Minibinder variants against an N-acetyltransferase domain-containing protein

The site on this N-acetyltransferase domain-containing protein posed a problem of mixed chemistry. One loop placed a tryptophan and a proline between two glutamates, while arginines lay elsewhere on the surface, so a binder had to cover greasy rings while accommodating charges of both signs.

Target sequence: MNTFLETGRLVLRGFTEADADHLLALDNDPDVMRFINGGRPTSREAIQTQTLPRLLHDYPCFGTRGYWAAEEKSTGLFLGWFEFRPLDDHNPAVVELGYRLNKAAWGRGYATEGSRALIHKGFTVLGVERVTANTMAVNTGSRRVMEKAGLTFLRSFTGEWPEAIEGSEQGEVEYELTRVKWVQYA

Starting binder, 70 residues: MYNKELELTEREVRSIVKYMKNRNLDLDEVIEAYYEYFKRKSSKKKWKDPEELKEYLLEDLKRFRRIRVR

The two are predicted to dock like this:
């Protein structure tokens, strides 16, 4: 197991191709995907040819991955994943934080717990200067996690979407946390 | 004279990449999804076919160096 970090309840590890079934189940739960693609299904082919290669990508500026499989420490169960990746392959300064957890993990503080640990490692080890995250404005659950992880609202914007999903007409929101601010309040 | 690039802003590029990631699409599928959208959005630019649009999209994505294209 290639463990990237642990929290009190989580192990964050690198993906392998063996995770294909985990990812297929996650990306085909319409409640999980509601604010991502409107709940439409994802084929096994798309998982194998698009999703896995993206999750397995190594970032030269980090010397490691940008997406991490999350497992519950006590059970070993796959909970979903976290994104903590540089926006630029060659510059670690700005990263995007994301999370996609199955419903069994919702409401238990796991997204906040994993996000805080990643942010800590980003600012102390990986050369990160700014963490950004974005979501649909109406995705109040994701926004709450961003706030609990220490990010603050930065701006609203309109996404460029070929087809709308419910709620997307209210736009997108971006949140951020800088290392300077994090040090002041950590 | 036609511009060979879409001249996308950074925000537009981020949106397109997010759409691609959210839908687990390859670039050809992204072009198919966005072909009609770009035709409606840019009444001043007329693309001859989807392959021309793909070329422009690749050039814009590469300019930002933040997006893995493949």
């Amino acid at each position: 197991m290639n463990t990237f970090l642990e929290t009190g309840r989580l192990v964050l590890r690198g993906f392998t191709e063996a995770d294909a079934d985990h990812l297929l189940a996650l990306d085909n739960d319409p409640d999980v995907m509601r604010f991502i693609n409107g709940g439409r299904p994802t084929s096994r082919e798309a998982i194998q040819t698009q999703t896995l290669p993206r999750l397995l990508h190594d970032y030269p500026c980090f010397g490691t991955r940008g997406y991490w499989a999350a497992e519950e420490k006590s059970t070993g169960l796959f909970l979903g994943w976290f994104e903590f990746r540089p926006l630029d392959d060659h510059n670690p300064a700005v990263v995007e934080l994301g999370y996609r957890l199955n419903k069994a993990a919702w409401g238990r503080g796991y997204a906040t717990e994993g996000s805080r640990a990643l942010i800590h490692k980003g600012f102390t080890v990986l050369g990160v200067e700014r963490v950004t995250a974005n979501t649909m404005a109406v995705n109040t659950g994701s926004r709450r996690v961003m706030e609990k992880a220490g990010l603050t609202f930065l701006r609203s914007f309109t996404g460029e979407w070929p087809e709308a999903i419910e709620g997307s007409e209210q736009g997108e929101v971006e949140y951020e946390l800088t290392r300077v601010k994090w040090v002041q309040y950590a | 004279m036609y511009n060979k690039e879409l001249e996308l802003t950074e925000r537009e590029v981020r949106s397109i990449v997010k759409y691609m990631k959210n839908r687990n699409l390859d670039l050809d599928e992204v072009i198919e999804a966005y072909y009609e959208y770009f035709k409606r959005k840019s009444s001043k630019k007329k693309w001859k076919d989807p392959e021309e649009l793909k070329e422009y999209l690749l050039e814009d994505l590469k300019r930002f160096r933040r997006i893995r294209v493949r």

Every structure and every effect on binding described here came from computation, not experiment. Each step edited the incumbent, the best binder up to that point.

Step 1. Y19S+K21W changed the binder's first helix. Y19 had rested on target W161 and P162, while K21 had hydrogen-bonded to target R54 and Y67 and paired with E83 and E96. In this binder, the edits reduced predicted binding and were dropped. The variant could not be placed reliably, so neither edit could be singled out.

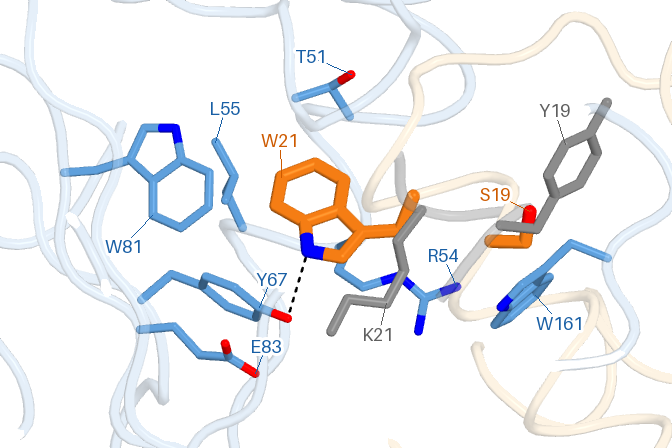
K21W and Y19S with target residues including R54, Y67, E83 and W161, showing old side chains in gray, new ones in orange and the target in blue. In every panel, a dashed line is a polar contact in that particular model; the description keeps to bonds found in a majority of the models.

Step 2. K41T+R68K replaced a second-helix lysine that had paired with target E160 and a tail arginine with no lasting partner. So edited, the binder was expected to bind less strongly, and the start remained the incumbent. Losing the salt bridge may have mattered, but the modelled pose was too uncertain to tell.

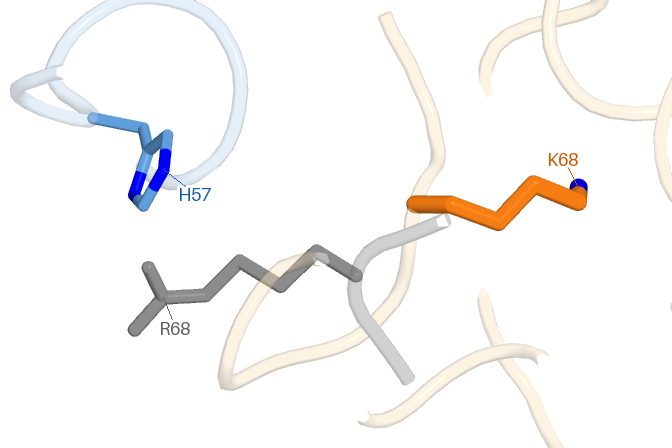
R68K near target H57, with the variant laid onto the earlier design's pose.

Step 3. R14N+R23K exchanged two first-helix arginines. R14 had formed a salt bridge with target E174, and R23 another with E163 while lying against target N37 and R40. With these edits, binding was predicted to be poorer, and neither was kept. No dependable arrangement emerged to explain why.

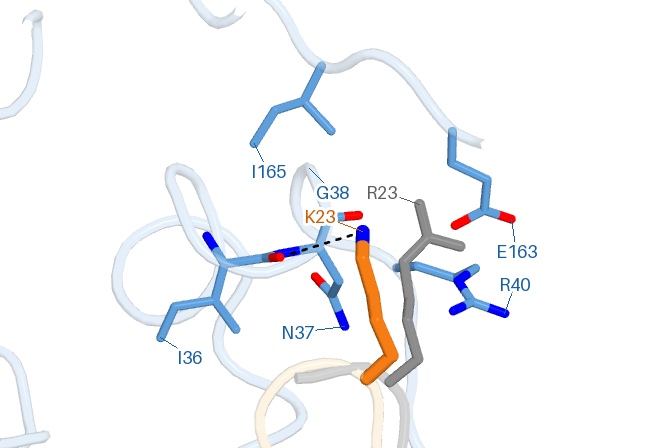
R23K with target residues including N37, R40 and E163.

Step 4. S15F+R68D altered the unengaged tail arginine and a first-helix serine that had hydrogen-bonded to the backbone of target E160. The pair lowered computed binding and was discarded. Phenylalanine is bulky and lacks a hydroxyl, which might not suit that spot, though the variant's placement was unresolved.

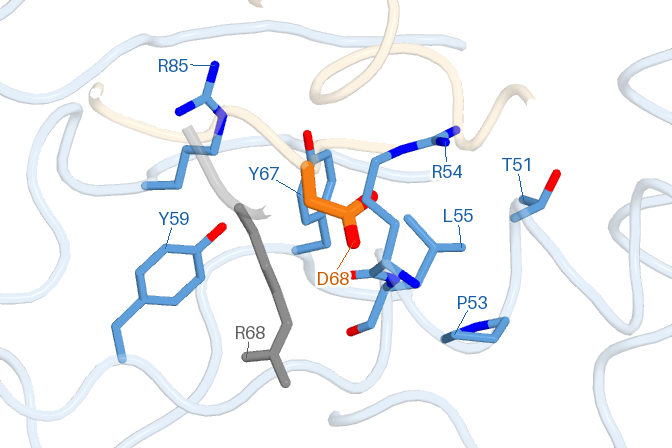
R68D, laid onto the earlier design's pose, with target residues including R54, Y59, Y67 and R85.

Step 5. R66G+R70H changed the binder's tail, where R66 had leaned on target L87 and R70 had held no persistent contact. The edited binder was predicted to bind far more strongly and became the incumbent. H70 settled against target H57 and Y59, while G66 only grazed L87. Binder S15 gained contact with target W161, and binder K21 lost its bond to Y67. Ring packing by histidine, or the freedom glycine lends a backbone, could explain the gain.

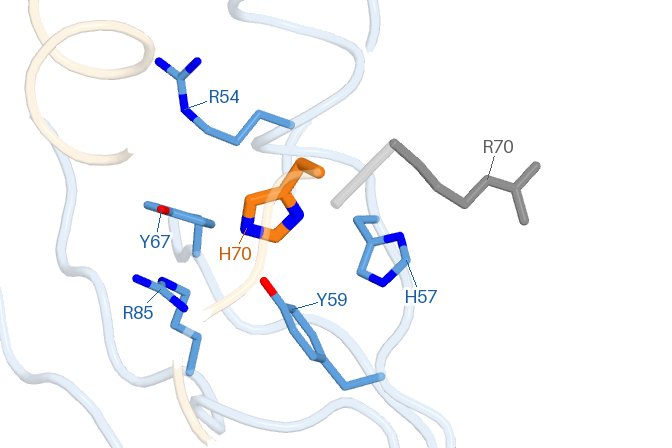
R70H with target residues including H57 and Y59, the old binder laid onto the new pose.

Step 6. K18R+R65K swapped basic residues. First-helix K18 had hydrogen-bonded to target N134 and lain along W161, whereas binder R65 had merely brushed target D88. With both edits, binding was expected to be much poorer, so the incumbent stood. R18 kept the N134 bond and paired with target E172 but left W161, and K65 stayed peripheral. Lysine's slender chain may fit the tryptophan better than a side chain ending in a broad guanidinium group.

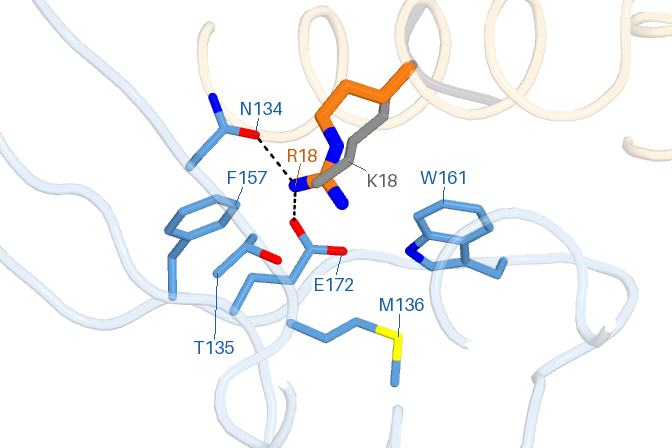
K18R with target residues including N134, W161 and E172.

Step 7. D26S+Y34F edited a loop aspartate that had skimmed target Q50 and a second-helix tyrosine that had covered target E160 and P162, hydrogen-bonding to the E160 backbone. The combination sharply reduced modelled binding and was set aside. S26 remained marginal, and F34 sat on target W161 and P162 without the hydrogen bond. Binder S15 also lost its bond to E160, and binder K18 left W161, although R11 and I16 of the binder gained packing. The missing hydroxyl plausibly shifted the grip on this target loop.

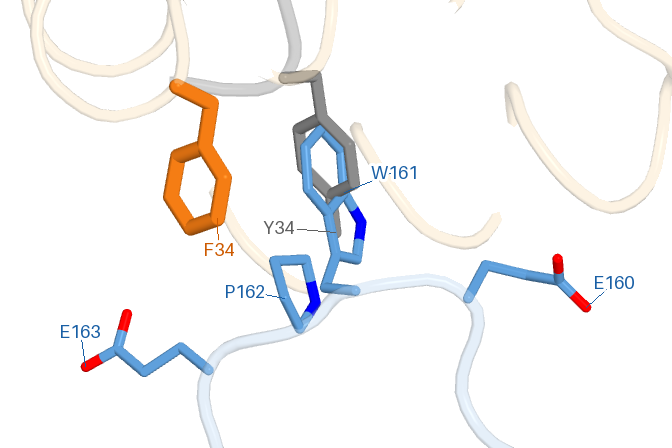
Y34F with target E160, W161, P162 and E163.

Step 8. Y34W+I67V enlarged the same tyrosine at target E160 and shortened an isoleucine in faint contact with target L87. This variant was predicted to bind far less strongly and was not retained. W34 touched only target P162, V67 had no stable partner, and binder S15 lost its hold on E160. An indole probably could not reproduce tyrosine's combination of fit and hydrogen bonding.

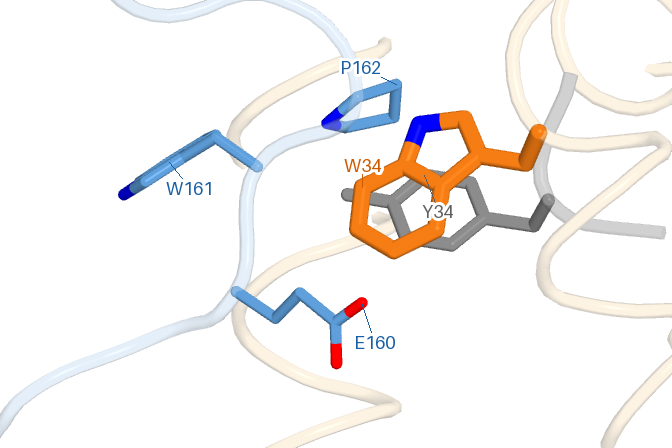
Y34W with target E160, W161 and P162.

Step 9. R11D+K21L removed two positive charges from the first helix. R11 had bonded to the backbone of target T158, and K21 had lain against target R54, near R85, while pairing with E83 and E96. After these edits, computed binding was much poorer, leaving the incumbent in place. D11 paired with target R155 instead, and L21 kept only the R54 packing. The new salt bridge apparently could not repay the polar contacts lost.

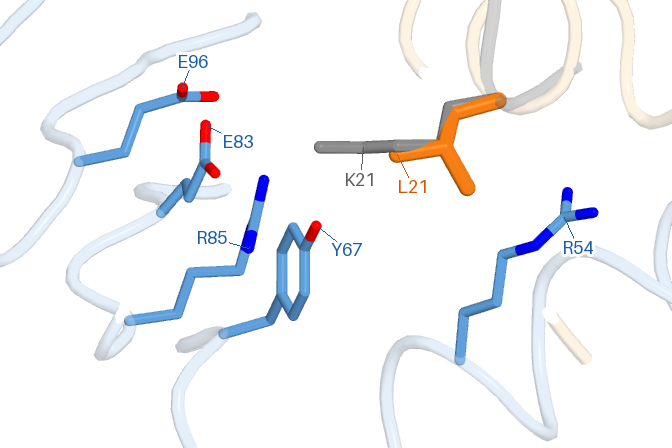
K21L with target R54, Y67, E83, R85 and E96.

Step 10. Y19V+R68Y replaced the tyrosine that had covered target W161 and P162 and bonded to E163, along with the tail arginine, which by now had met target L87 and paired with D89. The edits greatly weakened predicted binding and were dropped. No trustworthy pose resulted, so the loss of aromatic packing at position 19 remained only a possible cause.

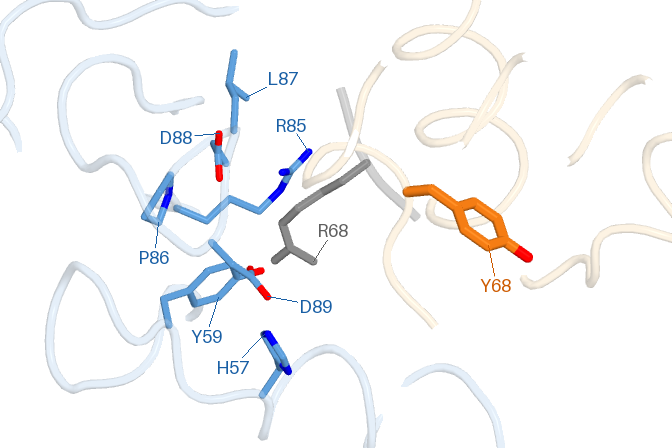
R68Y with target residues including L87, D88 and D89.

Step 11. D26S+R68S put serines in place of the aspartate near target Q50 and the arginine on target L87 and D89. The resulting binder was expected to bind more strongly and took over as incumbent. S26 still hardly reached Q50. S68 gave up the salt bridge but formed a backbone-to-backbone hydrogen bond with target L87, perhaps because a small side chain let the tail approach. Since D26S was tolerated here, Y34F looked the likelier cause of the loss in step 7.

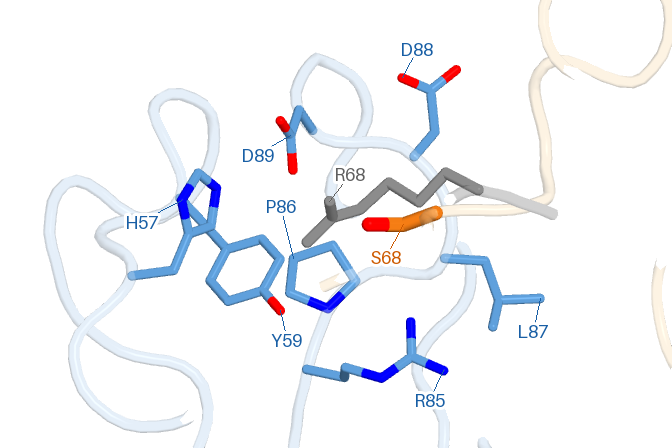
R68S with target residues including P86, L87 and D89.

Step 12. S42G+V69L changed two binder loop residues, neither of which had consistently touched the target. With these edits, binding was predicted to be better, and both were carried forward. Neither new residue engaged the target. Binder R11, however, gained hydrogen bonds to target T158 and the G159 backbone and lay against E160. Binder E12 no longer sat near the like-charged E160, and binder S68 lost its bond to L87. The effect was presumably indirect, as contacts at the edited positions did not explain it.

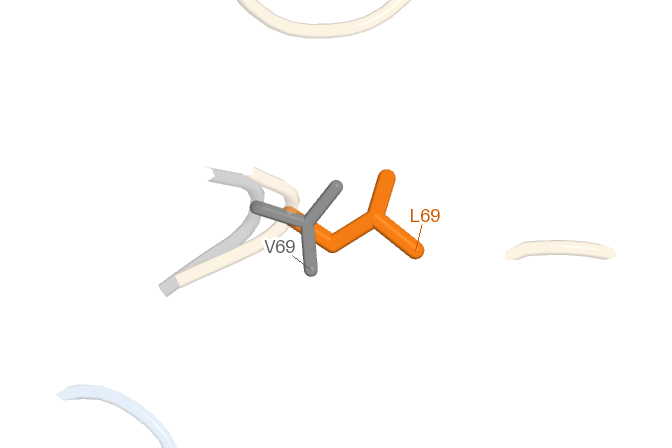
V69L, with no target residue close enough to be drawn.

Step 13. Y19T+S26N edited the serine bordering target Q50 and the tyrosine that had rested on target W161 and P162 and bonded to the E163 backbone. The pair cut modelled binding steeply and was discarded. N26 stayed at the fringe, T19 scarcely reached W161, and binder R11 lost its newly gained hydrogen bonds. As with serine and valine earlier, a short side chain at position 19 probably could not cover the target's rings.

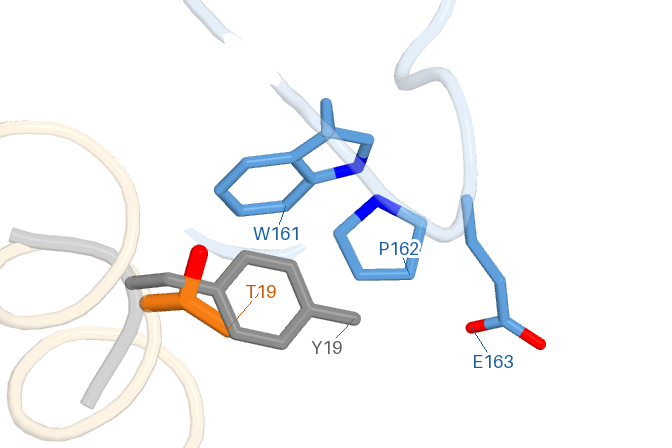
Y19T with target W161, P162 and E163.

Step 14. K21R+K45S replaced two lysines. K21 had held target R54 through packing and a backbone hydrogen bond, close to R85, while K45 in a binder loop had no regular partner. The edited binder was predicted to bind less strongly, so the incumbent stayed. R21 kept the same contacts and S45 made none, but binder R11 and Y19 lost bonds to the target backbone at G159 and E163. The local contacts offered no clear cause.

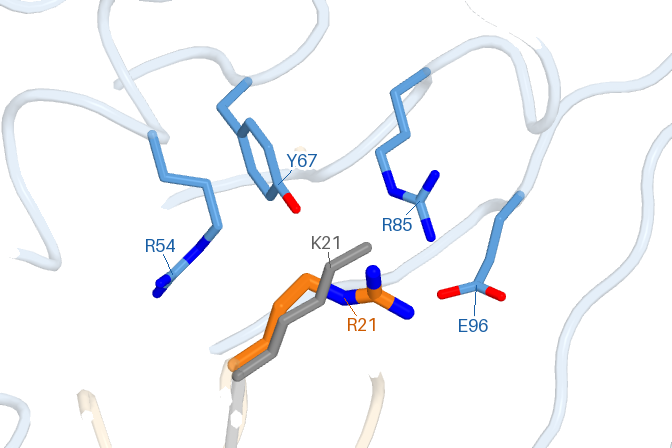
K21R with target R54, Y67, R85 and E96.

Step 15. K4P+Y34F altered a loop lysine outside the interface and the tyrosine bonded to the backbone of target E160. With both made, binding was expected to be poorer, and they were not kept. P4 remained uninvolved. F34 preserved the packing on target E160 and P162 but lost the hydrogen bond, and binder R11, S15 and Y19 shed contacts with the same loop. This again suggested a role for the hydroxyl, although Y34F was never tested alone.

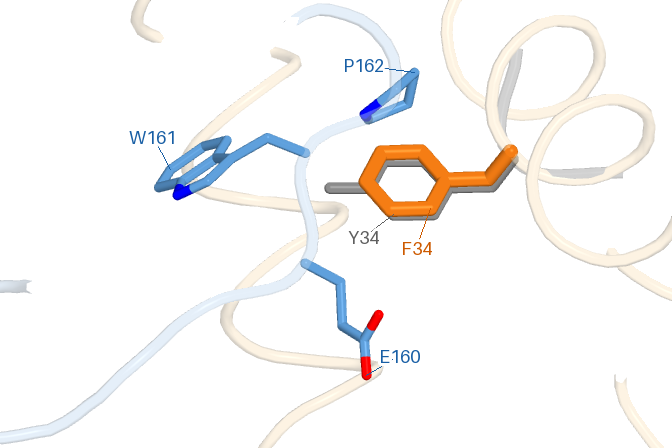
Y34F with target E160, W161 and P162.

The best design overall was the incumbent from step 12. It carried D26S+S42G+R66G+R68S+V69L+R70H and was predicted to bind far better than the start, with a confidently modelled interface.

Final sequence: MYNKELELTEREVRSIVKYMKNRNLSLDEVIEAYYEYFKRKGSKKKWKDPEELKEYLLEDLKRFRGISLH

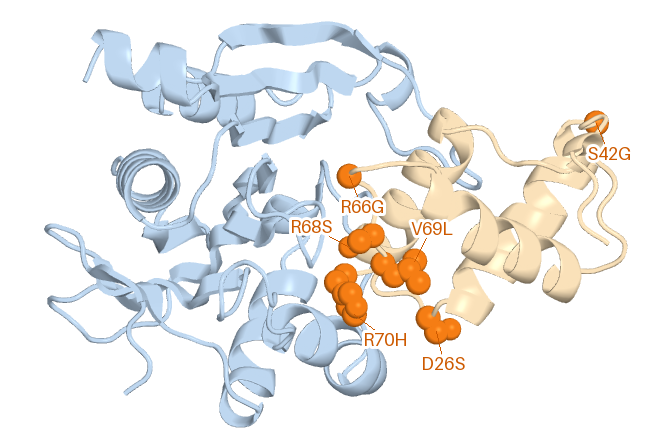
The whole final complex, with the target in pale blue, the binder in pale orange and side chains that differ from the start as orange spheres.

The predictions favored a binder that gripped the target loop from T158 to E163 with both rings and hydrogen bonds. Tyrosines at binder positions 19, 34 and 37 supplied both, supported by a small polar S15 and by R11 and K41 paired with target E160. Lysine suited binder position 18, against target N134 and W161, and position 21, against target R54, while binder R23 and N24 added polar links. In the tail, the favored combination was small residues at 66 and 68, leucine at 69, and histidine at 70 against target H57. Because edits came in pairs, these preferences remained inferences. On that basis, the predictions argued against shortening Y19, replacing Y34 with another aromatic, placing bulk at 15, stripping positive charge from the first helix, or treating lysine and arginine as interchangeable.